Designing a minibinder for a Mesorhizobium DUF982 protein

The target is a DUF982 domain-containing protein from Mesorhizobium.

Target sequence: MDAAQFRLPVRIQSAPGEPISEVYSAEQALDLLLAWPHHQGRVYEAALKACFAATVDVEAAEKAQQAFRAFARLSGILSRDMMPALPGAFGFRPHLPG

Starting binder sequence: MEEERRRAYAYLLRLLADMAIYWMRRLGMDPDEFMYELRRIRETAKSAEEQFRAGIALFKRVLRRLRERMRELRRRRREAEEEGEEGA

Computed backbone of the complex, before any changes:
Amino acid sequence: MDAAQFRLPVRIQSAPGEPISEVYSAEQALDLLLAWPHHQGRVYEAALKACFAATVDVEAAEKAQQAFRAFARLSGILSRDMMPALPGAFGFRPHLPG
Amino acid sequence: MEEERRRAYAYLLRLLADMAIYWMRRLGMDPDEFMYELRRIRETAKSAEEQFRAGIALFKRVLRRLRERMRELRRRRREAEEEGEEGA
């Protein structure tokens, strides 16, 4: 019984070509935030606060996942590999004629 | 550079302290010893990096105690509910 487990992991990648890491819990997210070299603005602080709360109160896990995901997106480390395009999105982004 | 990193460390430790104190009070724990330990780290650390490392170690010990306290409070609530419903 892990406190603050995320229902869906947040996938992060520091740059194209780097290994993808999966963050499964608020505890893992908090560790990453504490190691983050730049504490920037309200999104970082919101993620830190939400993940802190979720490591204390398991009922806050979903909010923490959302806040950490937002932080990862704005920080440029959110991986989109496991965010499959919706069927319409595939048709919207046409690929090569082949 | 090194001065900017030192400032960032101090800022993060302040945020963590504020959050830890908030939760300690909500869960009925006394923050005074934590604040004393944090102050001692500030006074005795030989570098910003050492202060940050020691502060994070202290914070993680406090977080573990907060989790234990929360689990204890929830266990007591669950046991009270069981005595009222299934134990009867």
């Amino acid at each position: 019984m892990d406190a603050a487990q995320f229902r869906l992991p947040v996938r992060i990648q520091s740059a194209p070509g780097e290994p993808i890491s999966e963050v499964y819990s608020a505890e893992q997210a908090l560790d990453l935030l504490l190691a983050w070299p730049h504490h920037q603005g309200r999104v970082y602080e919101a993620a830190l606060k939400a993940c802190f709360a979720a490591t204390v109160d398991v009922e806050a896990a979903e909010k923490a996942q959302q806040a950490f995901r937002a932080f990862a997106r704005l920080s440029g480390i959110l991986s989109r590999d496991m965010m499959p395009a919706l069927p319409g999105a595939f048709g919207f982004r046409p690929h090569l004629p082949g | 550079m090194e001065e900017e990193r030192r400032r960032a460390y101090a800022y993060l430790l302040r945020l963590l302290a504020d959050m830890a104190i908030y939760w300690m009070r909500r869960l009925g724990m006394d923050p005074d010893e934590f604040m004393y330990e944090l102050r001692r780290i500030r006074e005795t650390a030989k570098s910003a990096e050492e202060q940050f490392r020691a502060g994070i170690a202290l914070f993680k010990r406090v977080l573990r105690r907060l989790r234990e306290r929360m689990r204890e409070l929830r266990r007591r609530r669950r046991e009270a509910e069981e005595e009222g419903e299934e134990g009867a």

All structures here are computed, as is every verdict on whether binding rises, falls or holds steady; nothing is measured.

1. Do L12M and L16Q, both in the binder's first helix, strengthen its hold on the target? Prediction: No, binding gets weaker. M12 keeps the leucine's contacts with target L34 and Y44 and adds H39. Q16 still touches target L34 but loses L48. A polar amide probably suits this leucine surface poorly, though the paired change leaves the blame uncertain. The starting design remains the current lead.

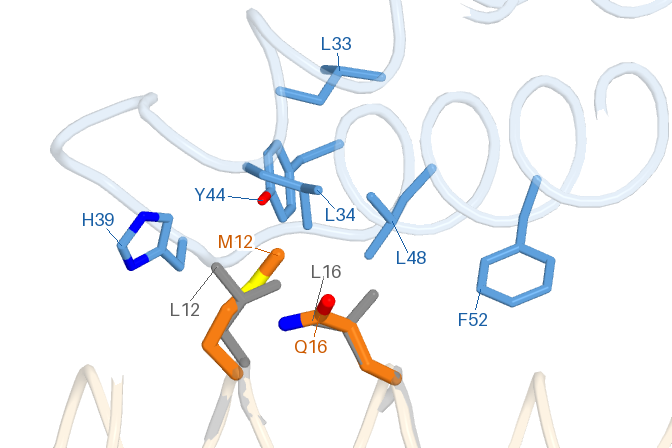
L12M and L16Q near target L34, H39, Y44 and L48, with old side chains gray, new ones orange and target residues blue. Throughout, dashed lines are the polar contacts of just the one model drawn; only those that persist from model to model count as bonds in the text.

2. Does combining L12I with L63N, in the third helix, reduce the binder's affinity? Prediction: No, it leaves it about as is. I12 only grazes target L34, P37 and Y44. N63 trades packing against target F52 and T55 for a hydrogen bond to T55, and binder F59 loses its contacts with target L30, L34 and F52. The new bond may offset the lost packing. Neither substitution is kept.

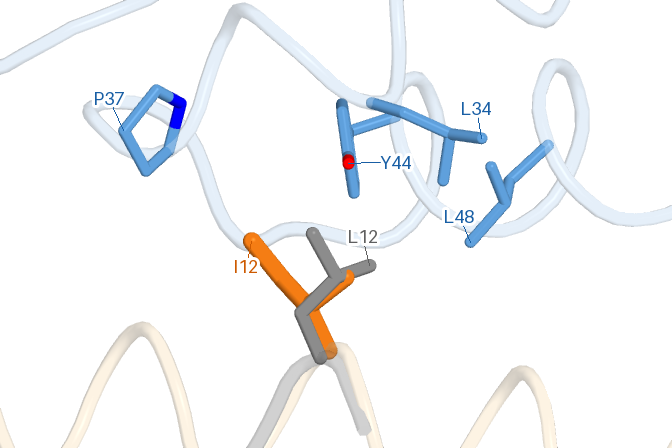
L12I with target L34, P37, Y44 and L48.

3. How is the thermodynamic favourability of binding affected by A20L in the first helix? Prediction: It goes down. The alanine hardly reaches target F52, whereas the leucine packs against it, and binder F59 again loses its contacts. The added bulk may disturb the surrounding fit, but round 2 loses the same F59 contacts at little predicted cost, so they are not a full explanation. A20 stays.

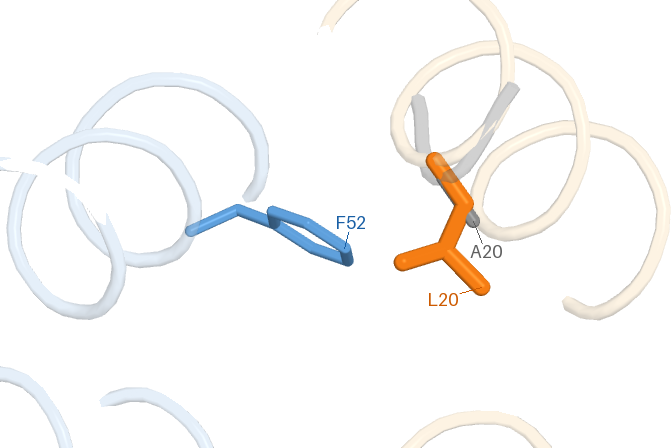
A20L beside target F52.

4. Does the K60R variant weaken or strengthen association with the target? Prediction: It does neither. Lysine and arginine both form a salt bridge from the third helix to target D31, so either positive charge appears to serve. Binder R74 also gains a salt bridge to target E59, without a clear benefit. The current lead keeps K60.

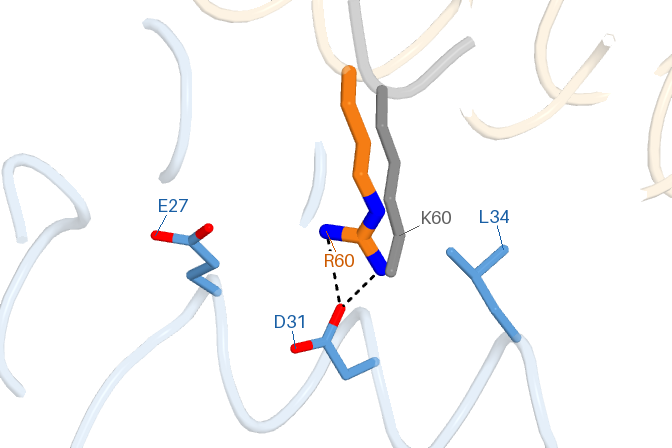
K60R with target E27, D31 and L34.

5. Do L27M and L66M tighten the binder's grip? Prediction: No, binding gets weaker. Both concern target V56. M27, in the first helix, packs against it where leucine only brushed it, while M66, in the third, loses V56 and retains only target F52. Flexible methionines may fit here less snugly than leucines, but their effects cannot be separated. Both are dropped.

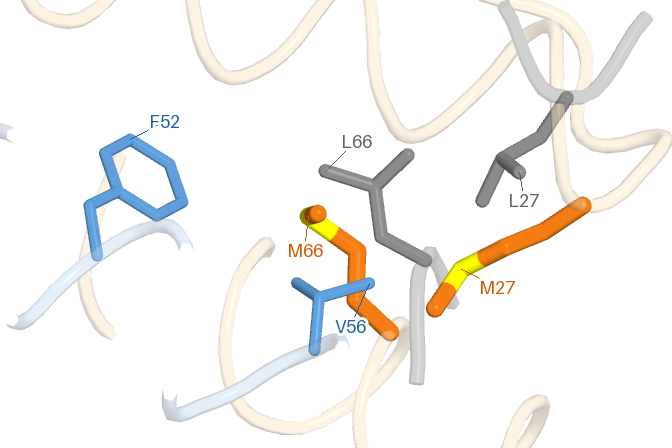
L27M and L66M around target F52 and V56.

6. Do A8R and M70L lower affinity for the target? Prediction: No, they raise it. R8, early in the first helix, lightly touches target P37 as well as H39, which alanine already grazed. L70, in the third helix, covers target V56 and D57 as methionine did. Elsewhere, binder R67 gains contact with target A3 and binder R74 a salt bridge to target E59, while binder F59 loses its packing. The contacts single out neither substitution, and the pair becomes the current lead.

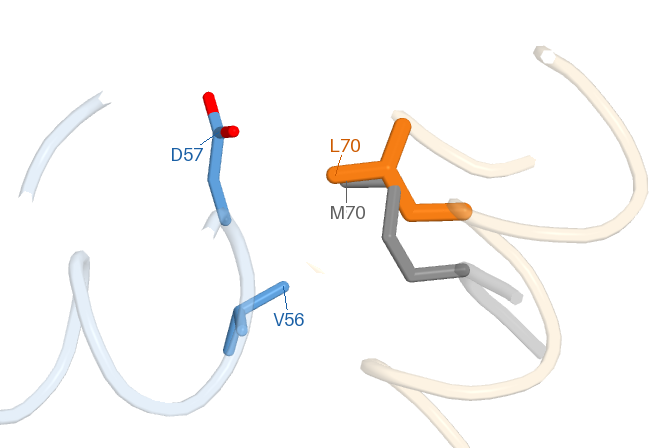
M70L against target V56 and D57.

7. What do R8S and W23H do to the favourability of binding? Prediction: It goes down. S8 forms hydrogen bonds to target H39, including its backbone. H23, in the first helix, meets target F52, A53 and V56 just as tryptophan does, but with a smaller, more polar ring that probably buries less of this nonpolar patch. The salt bridge from binder K60 to target D31 also disappears. The current lead stands.

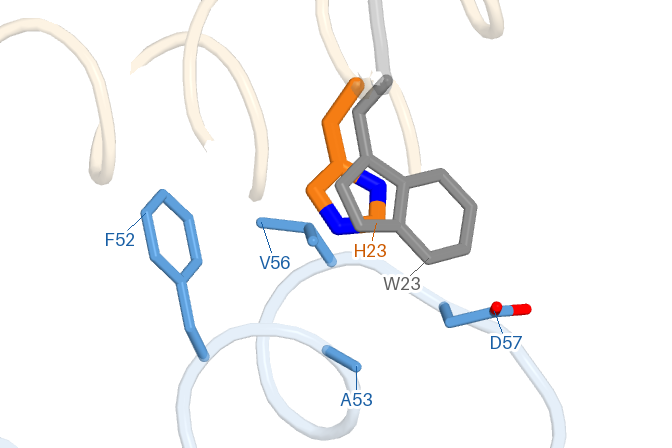
W23H with target F52, A53, V56 and D57.

8. Does W23F alone weaken or strengthen the association? Prediction: It weakens it greatly. Phenylalanine still touches target F52, A53 and V56. However, binder R74 loses its salt bridges to target D57 and E59, and binder R67 swaps its hydrogen bond to the target T55 backbone for a salt bridge to E27. This single substitution suggests that aromatic character is not enough: tryptophan's larger ring system may help seat the neighbouring helix. W23 stays.

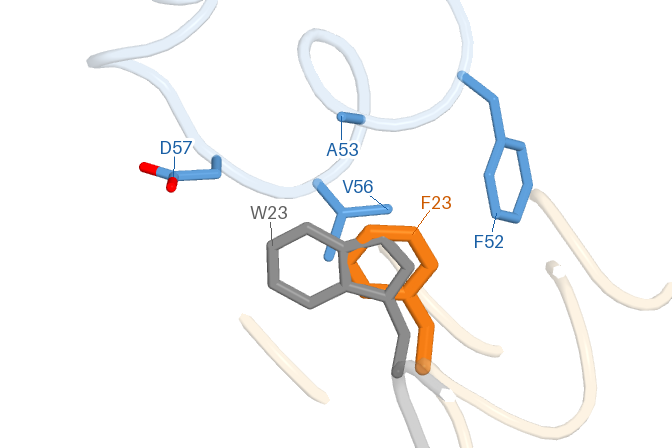
W23F with target F52, A53, V56 and D57.

9. Do R8A and L66E strengthen the binder's hold? Prediction: No, binding gets much weaker. The restored A8 packs against target H39. E66 gives up the leucine's contact with target V56 and finds no stable partner, and binder L70 loses V56 and D57. A negative charge beside a nonpolar patch, near acidic target D57, is a plausible cause, although losing R8 may contribute. Neither is kept.

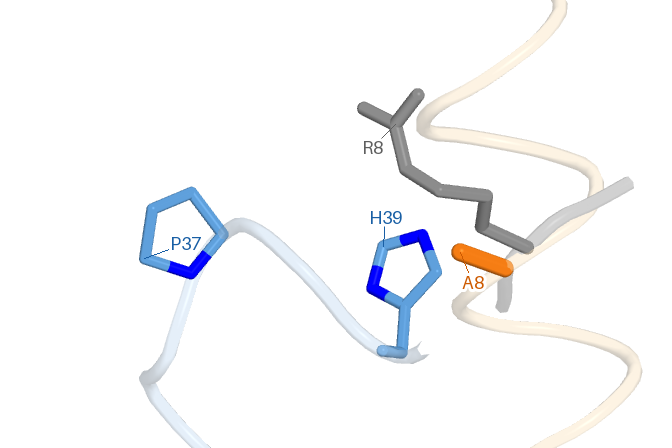
R8A near target P37 and H39.

10. Do R8E and K60L reduce affinity? Prediction: Yes, sharply. E8 reverses the charge and only skims the target loop from P37 to Q40. L60 cannot form the salt bridge to target D31 and merely brushes L34. Together with round 4, this suggests that position 60 benefits from a positive charge, but the change at position 8 could share responsibility. The current lead is unchanged.

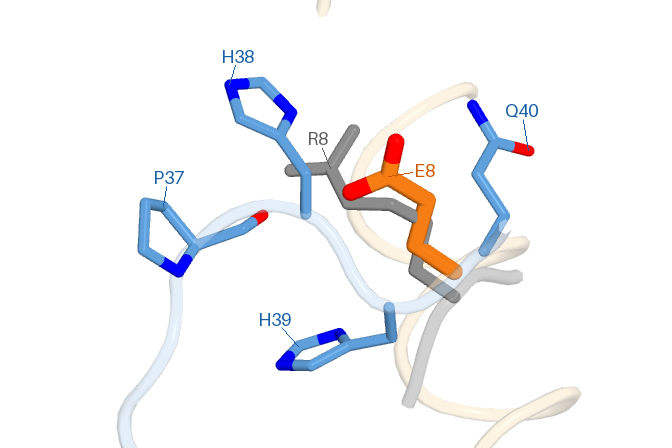
R8E beside target P37, H38, H39 and Q40.

11. How does the favourability of binding respond to W23Y and F52L, the latter in the binder's own third helix? Prediction: It goes down. Y23 keeps target A53 and V56 but loses target F52. The binder's F52 had only slight contact with target L34 and H39, and its replacement has no lasting contact. As with histidine and phenylalanine, a smaller ring at position 23 seems a poor stand-in, though F52L may matter too. Both are discarded.

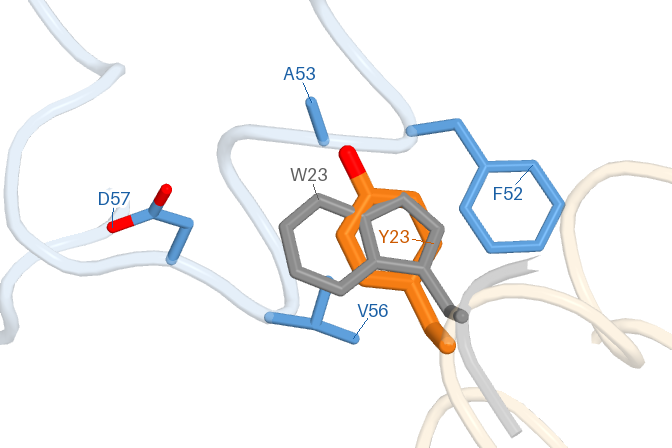
W23Y with target F52, A53, V56 and D57.

12. Does the L27I and L70I variant weaken or strengthen the association? Prediction: It weakens it greatly. I27 loses the leucine's faint contact with target V56. I70 keeps V56 but loses D57, and binder R67 loses its hydrogen bond to the target T55 backbone. Isoleucine branches closer to the backbone than leucine, which may spoil the fit at either site, but these modest contact changes hardly explain so large a drop. Both leucines stay.

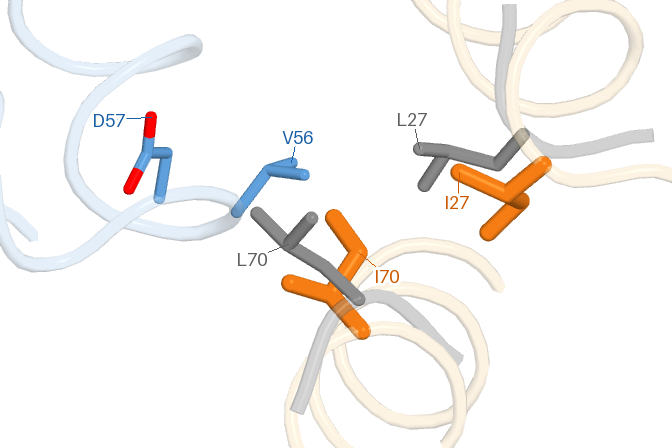
L27I and L70I near target V56 and D57.

13. Does L12V strengthen how the binder holds onto the target? Prediction: Yes, it strengthens binding. In the current lead, L12 rests on target H39; valine rests on Y44 instead. Binder R8 and Y11 both gain packing against target Q40, and binder R67 forms a salt bridge to target E27. The shorter side chain may let the first helix settle against the loop, an advantage the bulkier methionine and isoleucine of earlier rounds would lack. This variant becomes the current lead.

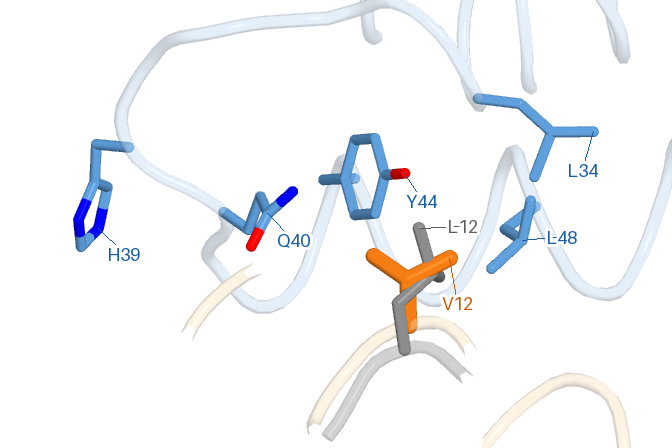
L12V with target L34, H39, Q40, Y44 and L48.

14. Do L16R and R67I reduce the binder's affinity? Prediction: Yes, severely. The variant cannot be placed reliably on the target, so its new contacts are unknown. Beforehand, L16 packs against target L34 and F52, while R67 pairs with target E27, hydrogen bonds to the T55 backbone and touches V56. Putting a charge into a nonpolar site could be damaging, as could removing arginine's polar bonds. Neither substitution is kept.

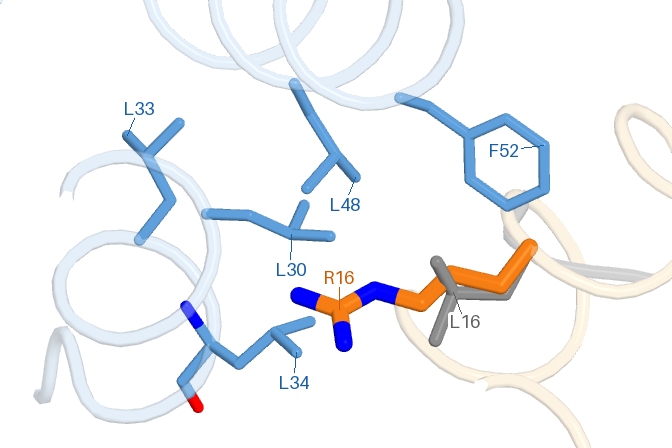
L16R laid onto the earlier design's pose, with target L30, L33, L34, L48 and F52.

15. How do L15I and L63I affect the favourability of binding? Prediction: It goes up. I15, in the first helix, keeps target E45 and L48 and adds K49. I63 keeps target F52 and adds T55. Nearby, binder L16 shifts from target L34 to L48, and binder M19 lets go of L48. Isoleucine's shape may suit these helical surfaces better, though neither substitution can claim the gain alone. Both enter the current lead.

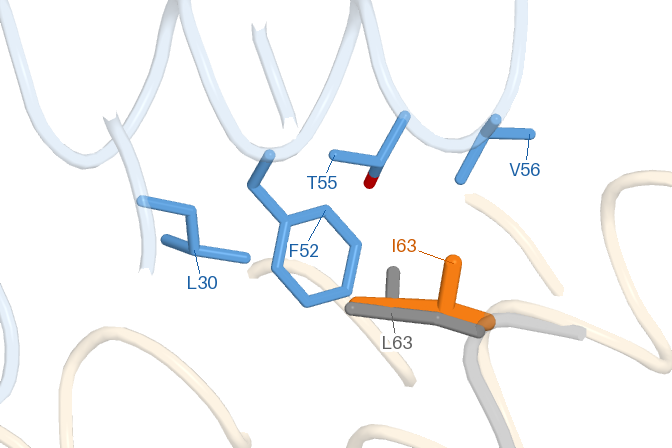
L63I with target L30, F52, T55 and V56.

16. Does Y11A weaken or strengthen the association? Prediction: It does neither. The tyrosine, in the first helix, packs against target Q40 and hydrogen bonds to E45, whereas alanine just grazes Q40. Those interactions apparently add little, perhaps because water can satisfy the same polar groups. With no clear gain, Y11 stays.

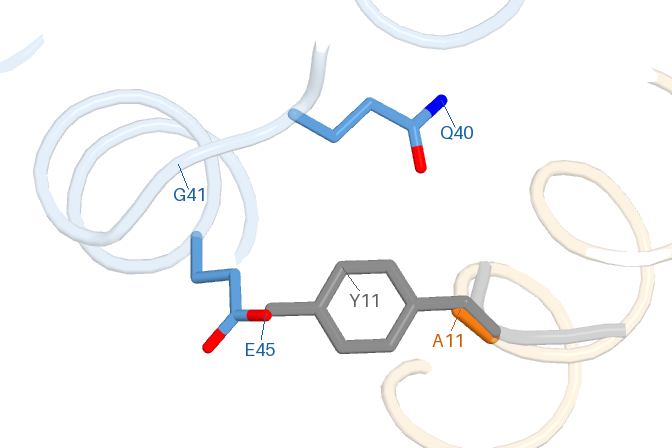
Y11A near target Q40, G41 and E45.

The best design overall comes from round 15 and carries A8R, L12V, L15I, L63I and M70L. Its interface is confidently modelled, and it is predicted to bind far better than the starting design.

Final binder sequence: MEEERRRRYAYVLRILADMAIYWMRRLGMDPDEFMYELRRIRETAKSAEEQFRAGIALFKRVIRRLRERLRELRRRRREAEEEGEEGA

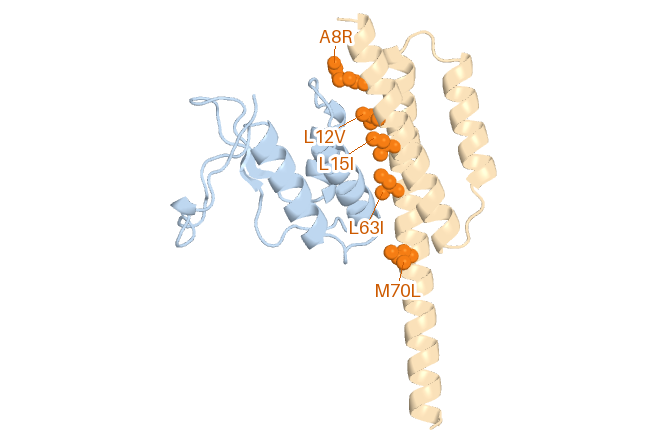
The whole final complex, with the target pale blue, the binder pale orange and side chains that differ from the start as orange spheres.

What does this target want from a binder? The predictions favor a nonpolar face, built from the first and third helices, over target L48, F52, A53 and V56. Binder W23 has the clearest support, since phenylalanine alone is predicted to cost a great deal. Around it lie binder I15, L16, M19, I63, L66 and L70, with I56 covering target L34. Toward target Y44, the predictions favor a small nonpolar valine at binder position 12. Binder R8 rests against the neighbouring loop, although its own contribution is never isolated, and Y11 appears dispensable.

At the edges, the predictions favor positive side chains: lysine or arginine at binder position 60 for target D31, and R74 for target D57 and E59, along with R67 for the T55 backbone. They argue against smaller rings at binder position 23 and a leucine at position 20. More tentatively, because these changes come in pairs, they argue against polar or charged residues at 16, a negative charge at 8 or 66, methionine or isoleucine at 27, isoleucine at 70, and nonpolar replacements at 60 or 67.